# Editing a nanobody against a Corynebacterium DUF1990 protein

The surface this nanobody covers is a helical stretch near the start of the target chain, together with neighbouring loops and strands. The target is a DUF1990 domain-containing protein from Corynebacterium, possibly just one domain of it.

Target sequence: MSFLDHATSATLRAHPLTYAPVGVSHPEAATSLPRLSCSRVLPTKDFDTVTNRLLSWSVQRSFFSVRVSDLPLQLDSVIMMKLGVGRLSKEFGCRVVALIDEAHCRGFAYGTLPGHVESGEERFVVKQAPDGTLTLHIDASSEPATWWLKAARPIVDATRWAIVRVFYLRSLDRD

Starting nanobody: EVQLVESGGGLVQAGGSLRLSCVASGITLGNNFLAWYRQPPGNERDWVATIYYGVPVYADSVKGRFTVSRDNAKNTLYLQMNSLEPEDTATYYCWDRNNDIWGQGTLVTVSS

The predicted pose of the binder on its target:
């Protein structure tokens, strides 16, 4: 993980999001965008340690090479995620649109910028149950960004679910 | 040799206009991220404008006065600068993030 240069950070912060409205990833939001929702009970009850990992981009770092504007993340922080190497790599950006910071619930949501294969919002929240059990919730409201990705939607969706299940849901288990 | 060359700078009166050009040679301009920076005398380099995935984005200080564009046939990035102010005096640089190359700069001086 490394930091973004100033021009890239400024550009990503100022650029319009590719979707509307902000907040569509909230589980209770009314939207026509397709949804992905999943959760996993975490193997630790240390709320502060787990949420500090979350706010340090651990979910995104579990699968992508990342460059970020801020560490820890905050409102309007931007991230460029890269998959692949050399000429076969693809790089795409997101901007943090919400922070969740409640007594037993902490996380963030970010939304897509141009170049992303999806157009929409993802929300990552750790919830603490009364018995101290921690659960990572991932909720996304998004659709493929282009018509040919829409035509290949079953493959795109299967790939997203694999990334979420194999990498994202387990990302907070370690530093 | 691969290079970006800026041109179109010069002396202009406040309220005037200039059009800067950035021509790439030896390489095709990147598709996704082309930017203009400026460095005022005695100051740090400031971001001015970007074309990011075909959409122009501007620093607040130049919104409404400057327009960034590109011409793929001429392999050229442009910056149209209108309603120039003395505070716009700087050396202007183009940057192709995809290819990670900078131009050498063109000086713009805006007189009051």

All structures and changes in binding here are computed, and none was measured in a lab. Residues are numbered sequentially along each chain, without an antibody numbering scheme. Each round makes one edit to the template, meaning the best design so far, and is judged against it.

## Round 1: Y53Q

The binder's Tyr53, in CDR2, rests against the target's loop residues Pro114 and Gly115. Does Y53Q make the association less stable?

Yes, it is predicted to become less stable, so the template stays. The variant has no reliable pose from which to read contacts. A flat ring suits proline and glycine, and flexible, polar glutamine probably covers them less well.

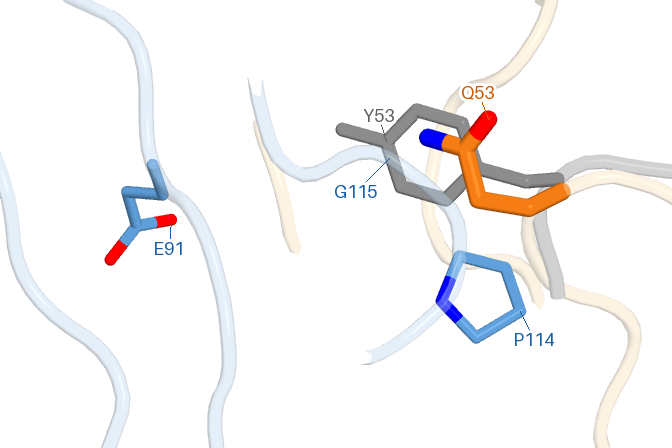
Y53Q beside the target's Glu91, Pro114 and Gly115, with the old side chain gray, the new one orange and target residues blue. Dashes in these pictures mark polar contacts in a single prediction; some don't hold up in repeat predictions, and the text doesn't count them.

## Round 2: T50I

The binder's Thr50, in CDR2, both packs against and hydrogen-bonds to Thr11 on the target helix. With T50I, is binding tightened or loosened?

Greatly loosened, by the look of the prediction, and the edit is dropped. The model cannot place this variant with confidence. Isoleucine keeps the branched shape but is larger and has no hydroxyl, so it may crowd the site while forfeiting the hydrogen bond.

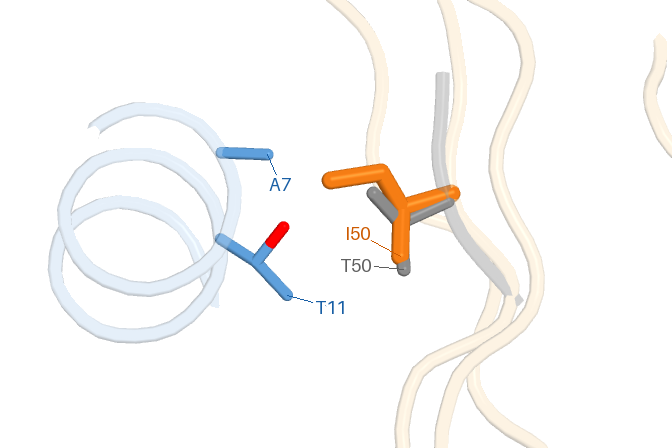
T50I laid onto the earlier design's pose, with the target's Ala7 and Thr11.

## Round 3: T50D

T50D puts an acid in place of the same threonine, the partner of the target's Thr11. Is the interaction likely to be reinforced?

No, it is expected to be severely undermined, and Thr50 stays. Again the pose is uncertain. Aspartate can accept hydrogen bonds, but its charge is costly to bury. Both substitutions suggest that this spot suits a small, neutral side chain with a hydroxyl.

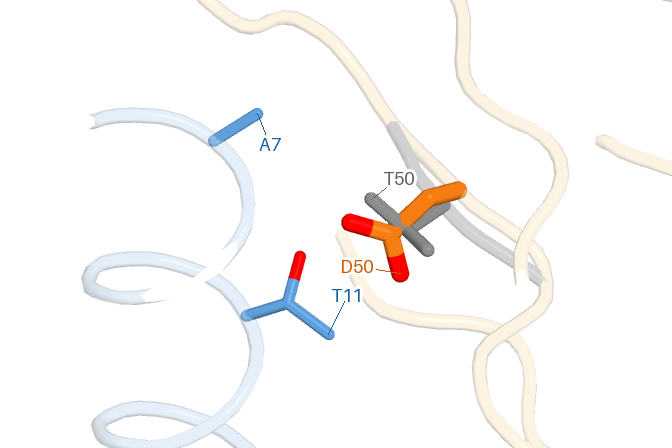
T50D overlaid on the earlier design's pose, near the target's Ala7 and Thr11.

## Round 4: N32L

The binder's Asn32, in CDR1, has no lasting contact with the target. Is N32L a favourable change for binding?

Yes, it is predicted to be favourable, and it enters the template. Leucine makes no consistent contact either, so the contacts do not explain the gain. It might steady the loop that carries the binder's Phe33, which lies on the target's Thr8 and Thr11, but that is conjecture.

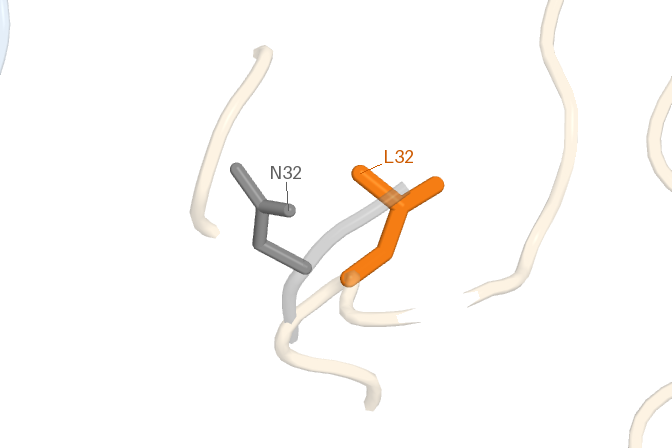
N32L, with no target residue near enough to be drawn.

## Round 5: Y52T

The binder's Tyr52, in CDR2, lies against the target's Thr11 and Leu12. It also makes a backbone hydrogen bond with His15 and bonds to the backbone of Pro114. Does Y52T destabilise the association?

Yes, the computed association is far less stable, and the template is unchanged. No dependable pose emerges. Threonine retains a hydroxyl but is probably too short to span the helix and the loop as tyrosine does.

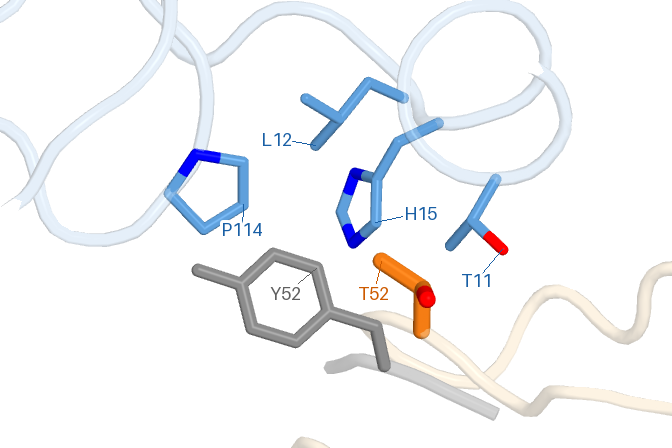
Y52T placed on the earlier design's pose, with the target's Thr11, Leu12, His15 and Pro114.

## Round 6: Y52V

Y52V puts a small hydrophobic side chain where that tyrosine meets the target's Thr11, Leu12, His15 and Pro114. Does binding tighten or loosen?

It loosens sharply in the prediction, so Tyr52 remains. The variant's placement is unresolved. Valine is about the size of threonine and fares similarly, which suggests that a small side chain, polar or not, cannot replace the ring.

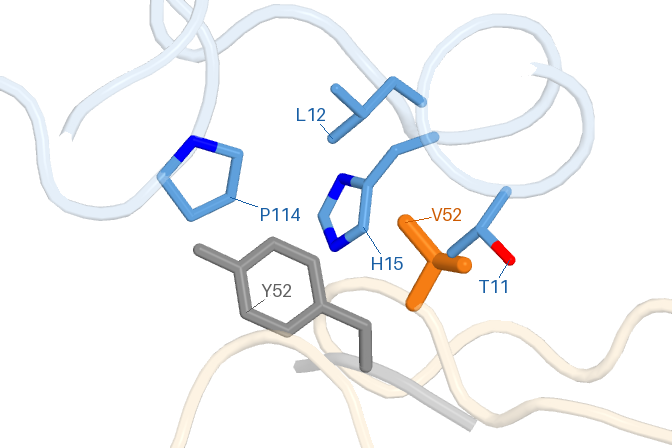
Y52V set onto the earlier design's pose, among the target's Thr11, Leu12, His15 and Pro114.

## Round 7: W95V

The binder's Trp95, in CDR3, only grazes the target's Asp5. Is W95V likely to reinforce the interaction?

No, the model has it badly undermined, and the edit is set aside. Valine has no regular contact with the target, and other binder residues change partners. Arg97 gains a salt bridge with the target's Asp5 but loses its bridge to Glu91 and its packing on Thr8. Tyr52 loses its bond to the target's Pro114 backbone. The bulky tryptophan may therefore help position the residues that do the binding.

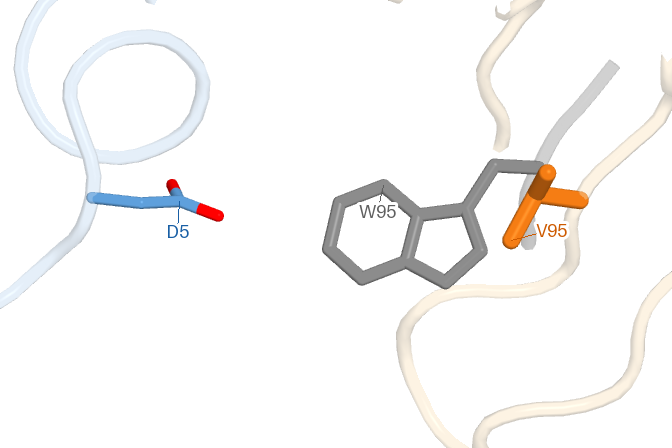
W95V next to the target's Asp5.

## Round 8: Y53L

In the current template, the binder's Tyr53 leans on the target's His15 and Pro114. Would Y53L be favourable for binding?

No, it is predicted to be highly unfavourable and is not kept. The model settles on no convincing pose. Leucine is hydrophobic but lacks a flat face, so greasiness alone seems insufficient here.

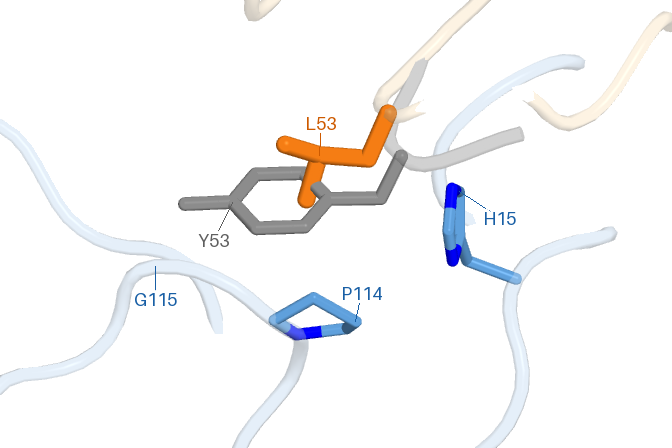
Y53L with the target's His15, Pro114 and Gly115.

## Round 9: Y52R

Y52R brings a long, positive side chain to the place where the binder's tyrosine touches the target's Thr11, Leu12, His15 and Pro114. Does the association become less stable?

Yes, much less stable as modelled, and the template stands. The pose is again in doubt. Arginine has the reach that threonine and valine lack, but it is flexible and charged, and the tyrosine's partners include no acid. Length is apparently no substitute for a rigid ring.

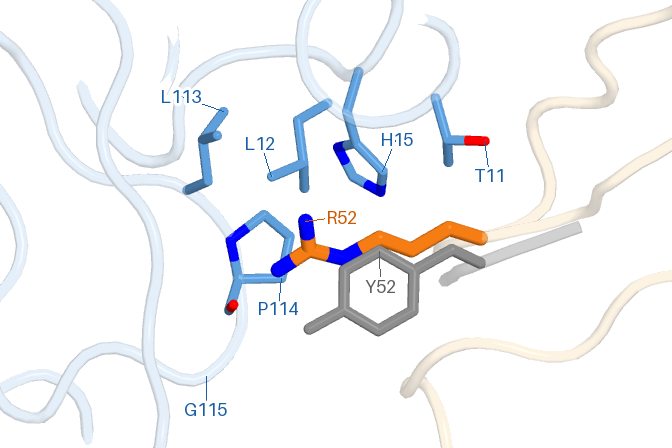
Y52R laid onto the earlier design's pose, with the target's Thr11, Leu12, His15, Leu113, Pro114 and Gly115.

## Round 10: N99D

The binder's Asn99, in CDR3, makes no persistent contact with the target. With N99D, is binding tighter or looser?

Tighter, going by the prediction, and the template now carries N32L and N99D. Aspartate just brushes the target's Arg87, so attraction between opposite charges may help, though no salt bridge appears. The binder's Tyr52 loses its bond to the target's Pro114 backbone, suggesting that this bond is dispensable.

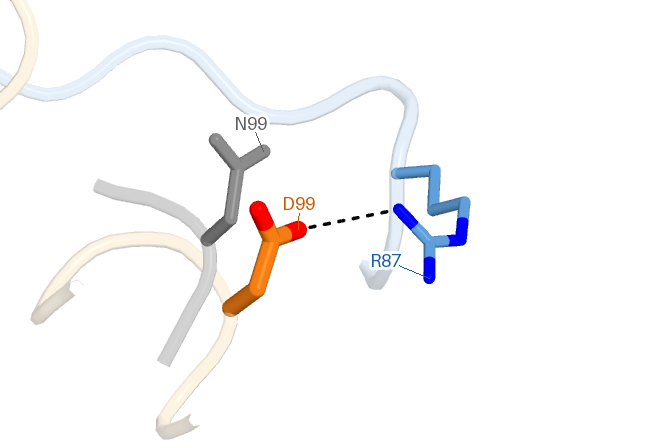
N99D near the target's Arg87.

## Round 11: Y52N

The binder's Tyr52 now packs against the target's Thr11, Leu12 and His15, keeping its backbone hydrogen bond with His15. Is the interaction likely to be strengthened by Y52N?

No, it is expected to be much weakened, and the tyrosine stays. No trustworthy pose is found. Asparagine offers hydrogen bonding but little surface. Since this template already lacks the bond to the target's Pro114, the ring's packing is probably what every replacement has missed.

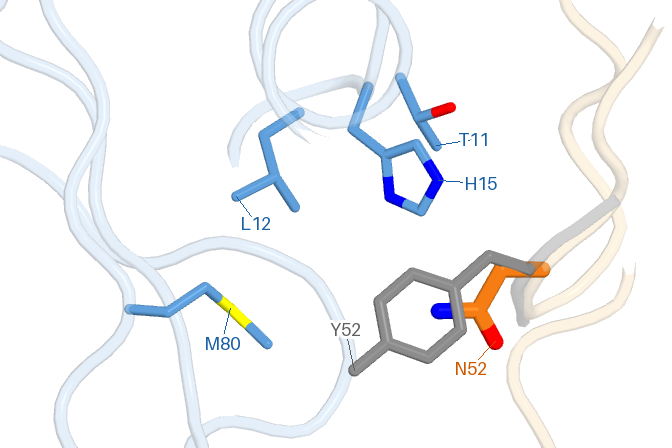
Y52N overlaid on the earlier design's pose, with the target's Thr11, Leu12, His15 and Met80.

## Round 12: V57S

The binder's Val57, in CDR2, sits against Thr11 and Ala14 of the target helix. Is V57S a favourable change?

No, it is computed to be strongly unfavourable and is discarded. Serine still touches the target's Thr11 but no longer meets Ala14. The methyl groups of alanine and threonine suit a nonpolar partner, and the smaller, polar serine likely leaves them poorly covered.

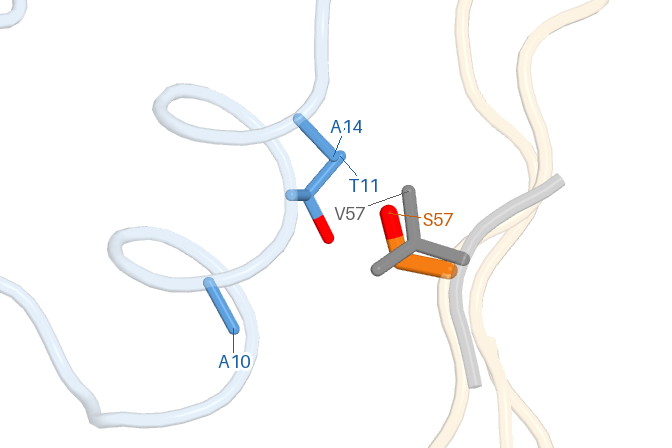
V57S beside the target's Ala10, Thr11 and Ala14.

## Round 13: Y53L

Y53L returns on the template that includes N99D, where the binder's Tyr53 rests on the target's Pro114 and Gly115. Does it make the association less stable in this setting?

Yes, far less stable by prediction, so Tyr53 is retained. This time the contacts can be read. Leucine keeps the target's Pro114 but loses Gly115, and the binder's Tyr52 comes away from the target's Leu12. The ring at position 53 may both cover the loop and support its neighbour.

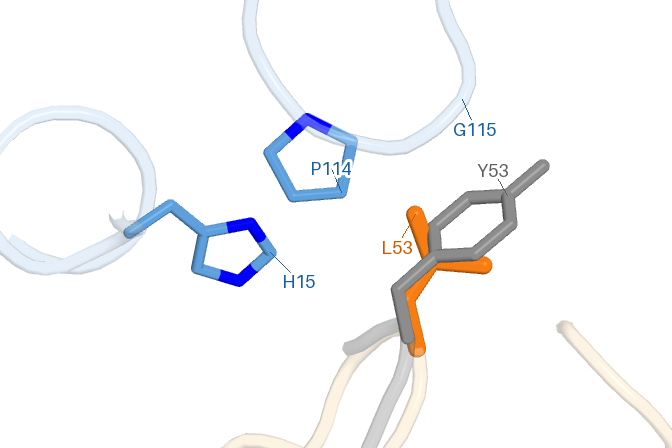
Y53L in the template carrying N99D, with the target's His15, Pro114 and Gly115.

## Round 14: R97L

The binder's Arg97, in CDR3, packs against and hydrogen-bonds to the target's Thr8. It forms a salt bridge with Glu91 but also lies near the like charge of the target's Arg67. Does R97L tighten binding or loosen it?

It loosens modelled binding a great deal, and Arg97 stays. The variant cannot be placed reliably. Leucine would remove any repulsion, but it can form neither the salt bridge nor the side-chain hydrogen bond, which appear to matter more.

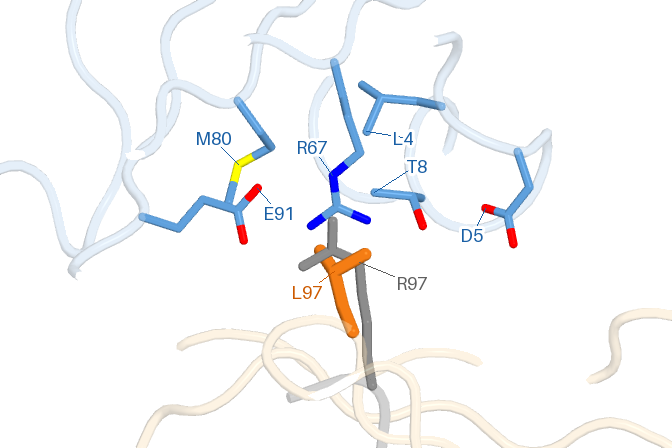
R97L among the target's Leu4, Asp5, Thr8, Arg67, Met80 and Glu91.

## Round 15: Y53N

Y53N puts a short amide where the binder's tyrosine covers the target's Pro114 and Gly115. Is it likely to reinforce the interaction?

No, the predicted interaction is heavily undermined, and the template holds. The pose is too uncertain to interpret. Like glutamine and leucine, asparagine lacks the broad aromatic face that this loop seems to prefer.

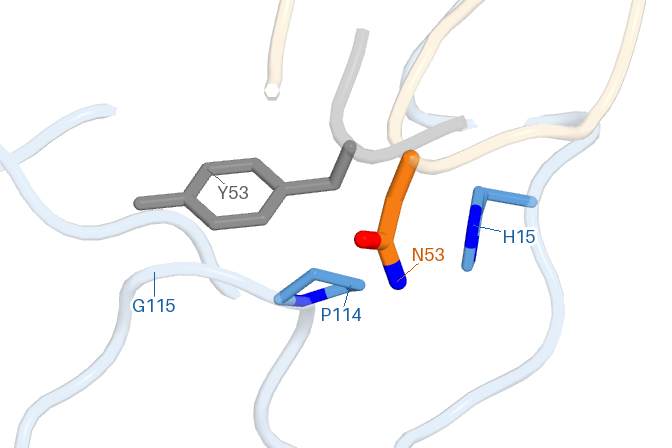
Y53N with the target's His15, Pro114 and Gly115.

## The resulting design

The best design overall carries N32L and N99D. It is predicted to bind far better than the starting nanobody, although confidence in its modelled interface is only moderate.

Final sequence: EVQLVESGGGLVQAGGSLRLSCVASGITLGNLFLAWYRQPPGNERDWVATIYYGVPVYADSVKGRFTVSRDNAKNTLYLQMNSLEPEDTATYYCWDRNDDIWGQGTLVTVSS

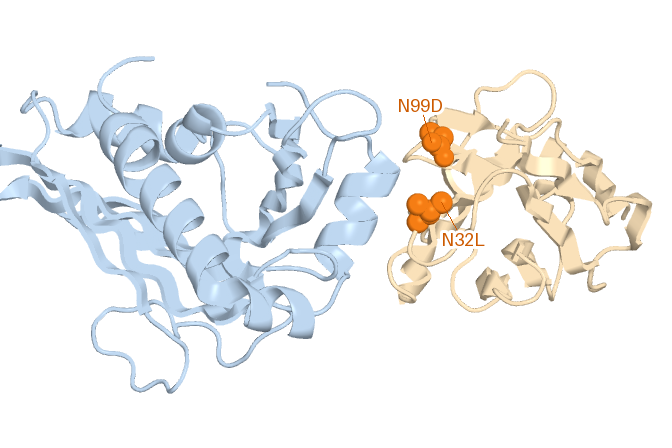
The whole final complex, with the target pale blue, the binder pale orange and the side chains that differ from the start as orange spheres.

## What does this target want from a binder?

The predictions favour close packing around the target's Thr11, mainly from CDR2. On the binder, that means a small hydroxyl side chain at position 50, a nonpolar one at 57 that also reaches the target's Ala14, and tyrosines at 52 and 53. The first ring lies along the helix and the second covers the target's Pro114 and Gly115. Other aromatic residues were not tried.

In CDR3, they favour arginine at 97 to engage the target's Thr8 and Glu91, with a bulky tryptophan at 95. The binder's Phe33, Trp47 and Val55 also line the interface but were never edited.

The predicted gains come from positions with little or no direct contact: leucine at 32, for unclear reasons, and aspartate at 99, near the target's Arg87. The edits to avoid are those that remove either tyrosine ring, enlarge or charge position 50, make 57 small and polar, or strip the charge from 97. Shrinking position 95 is also disfavoured, so slight contact alone does not make a residue safe to change.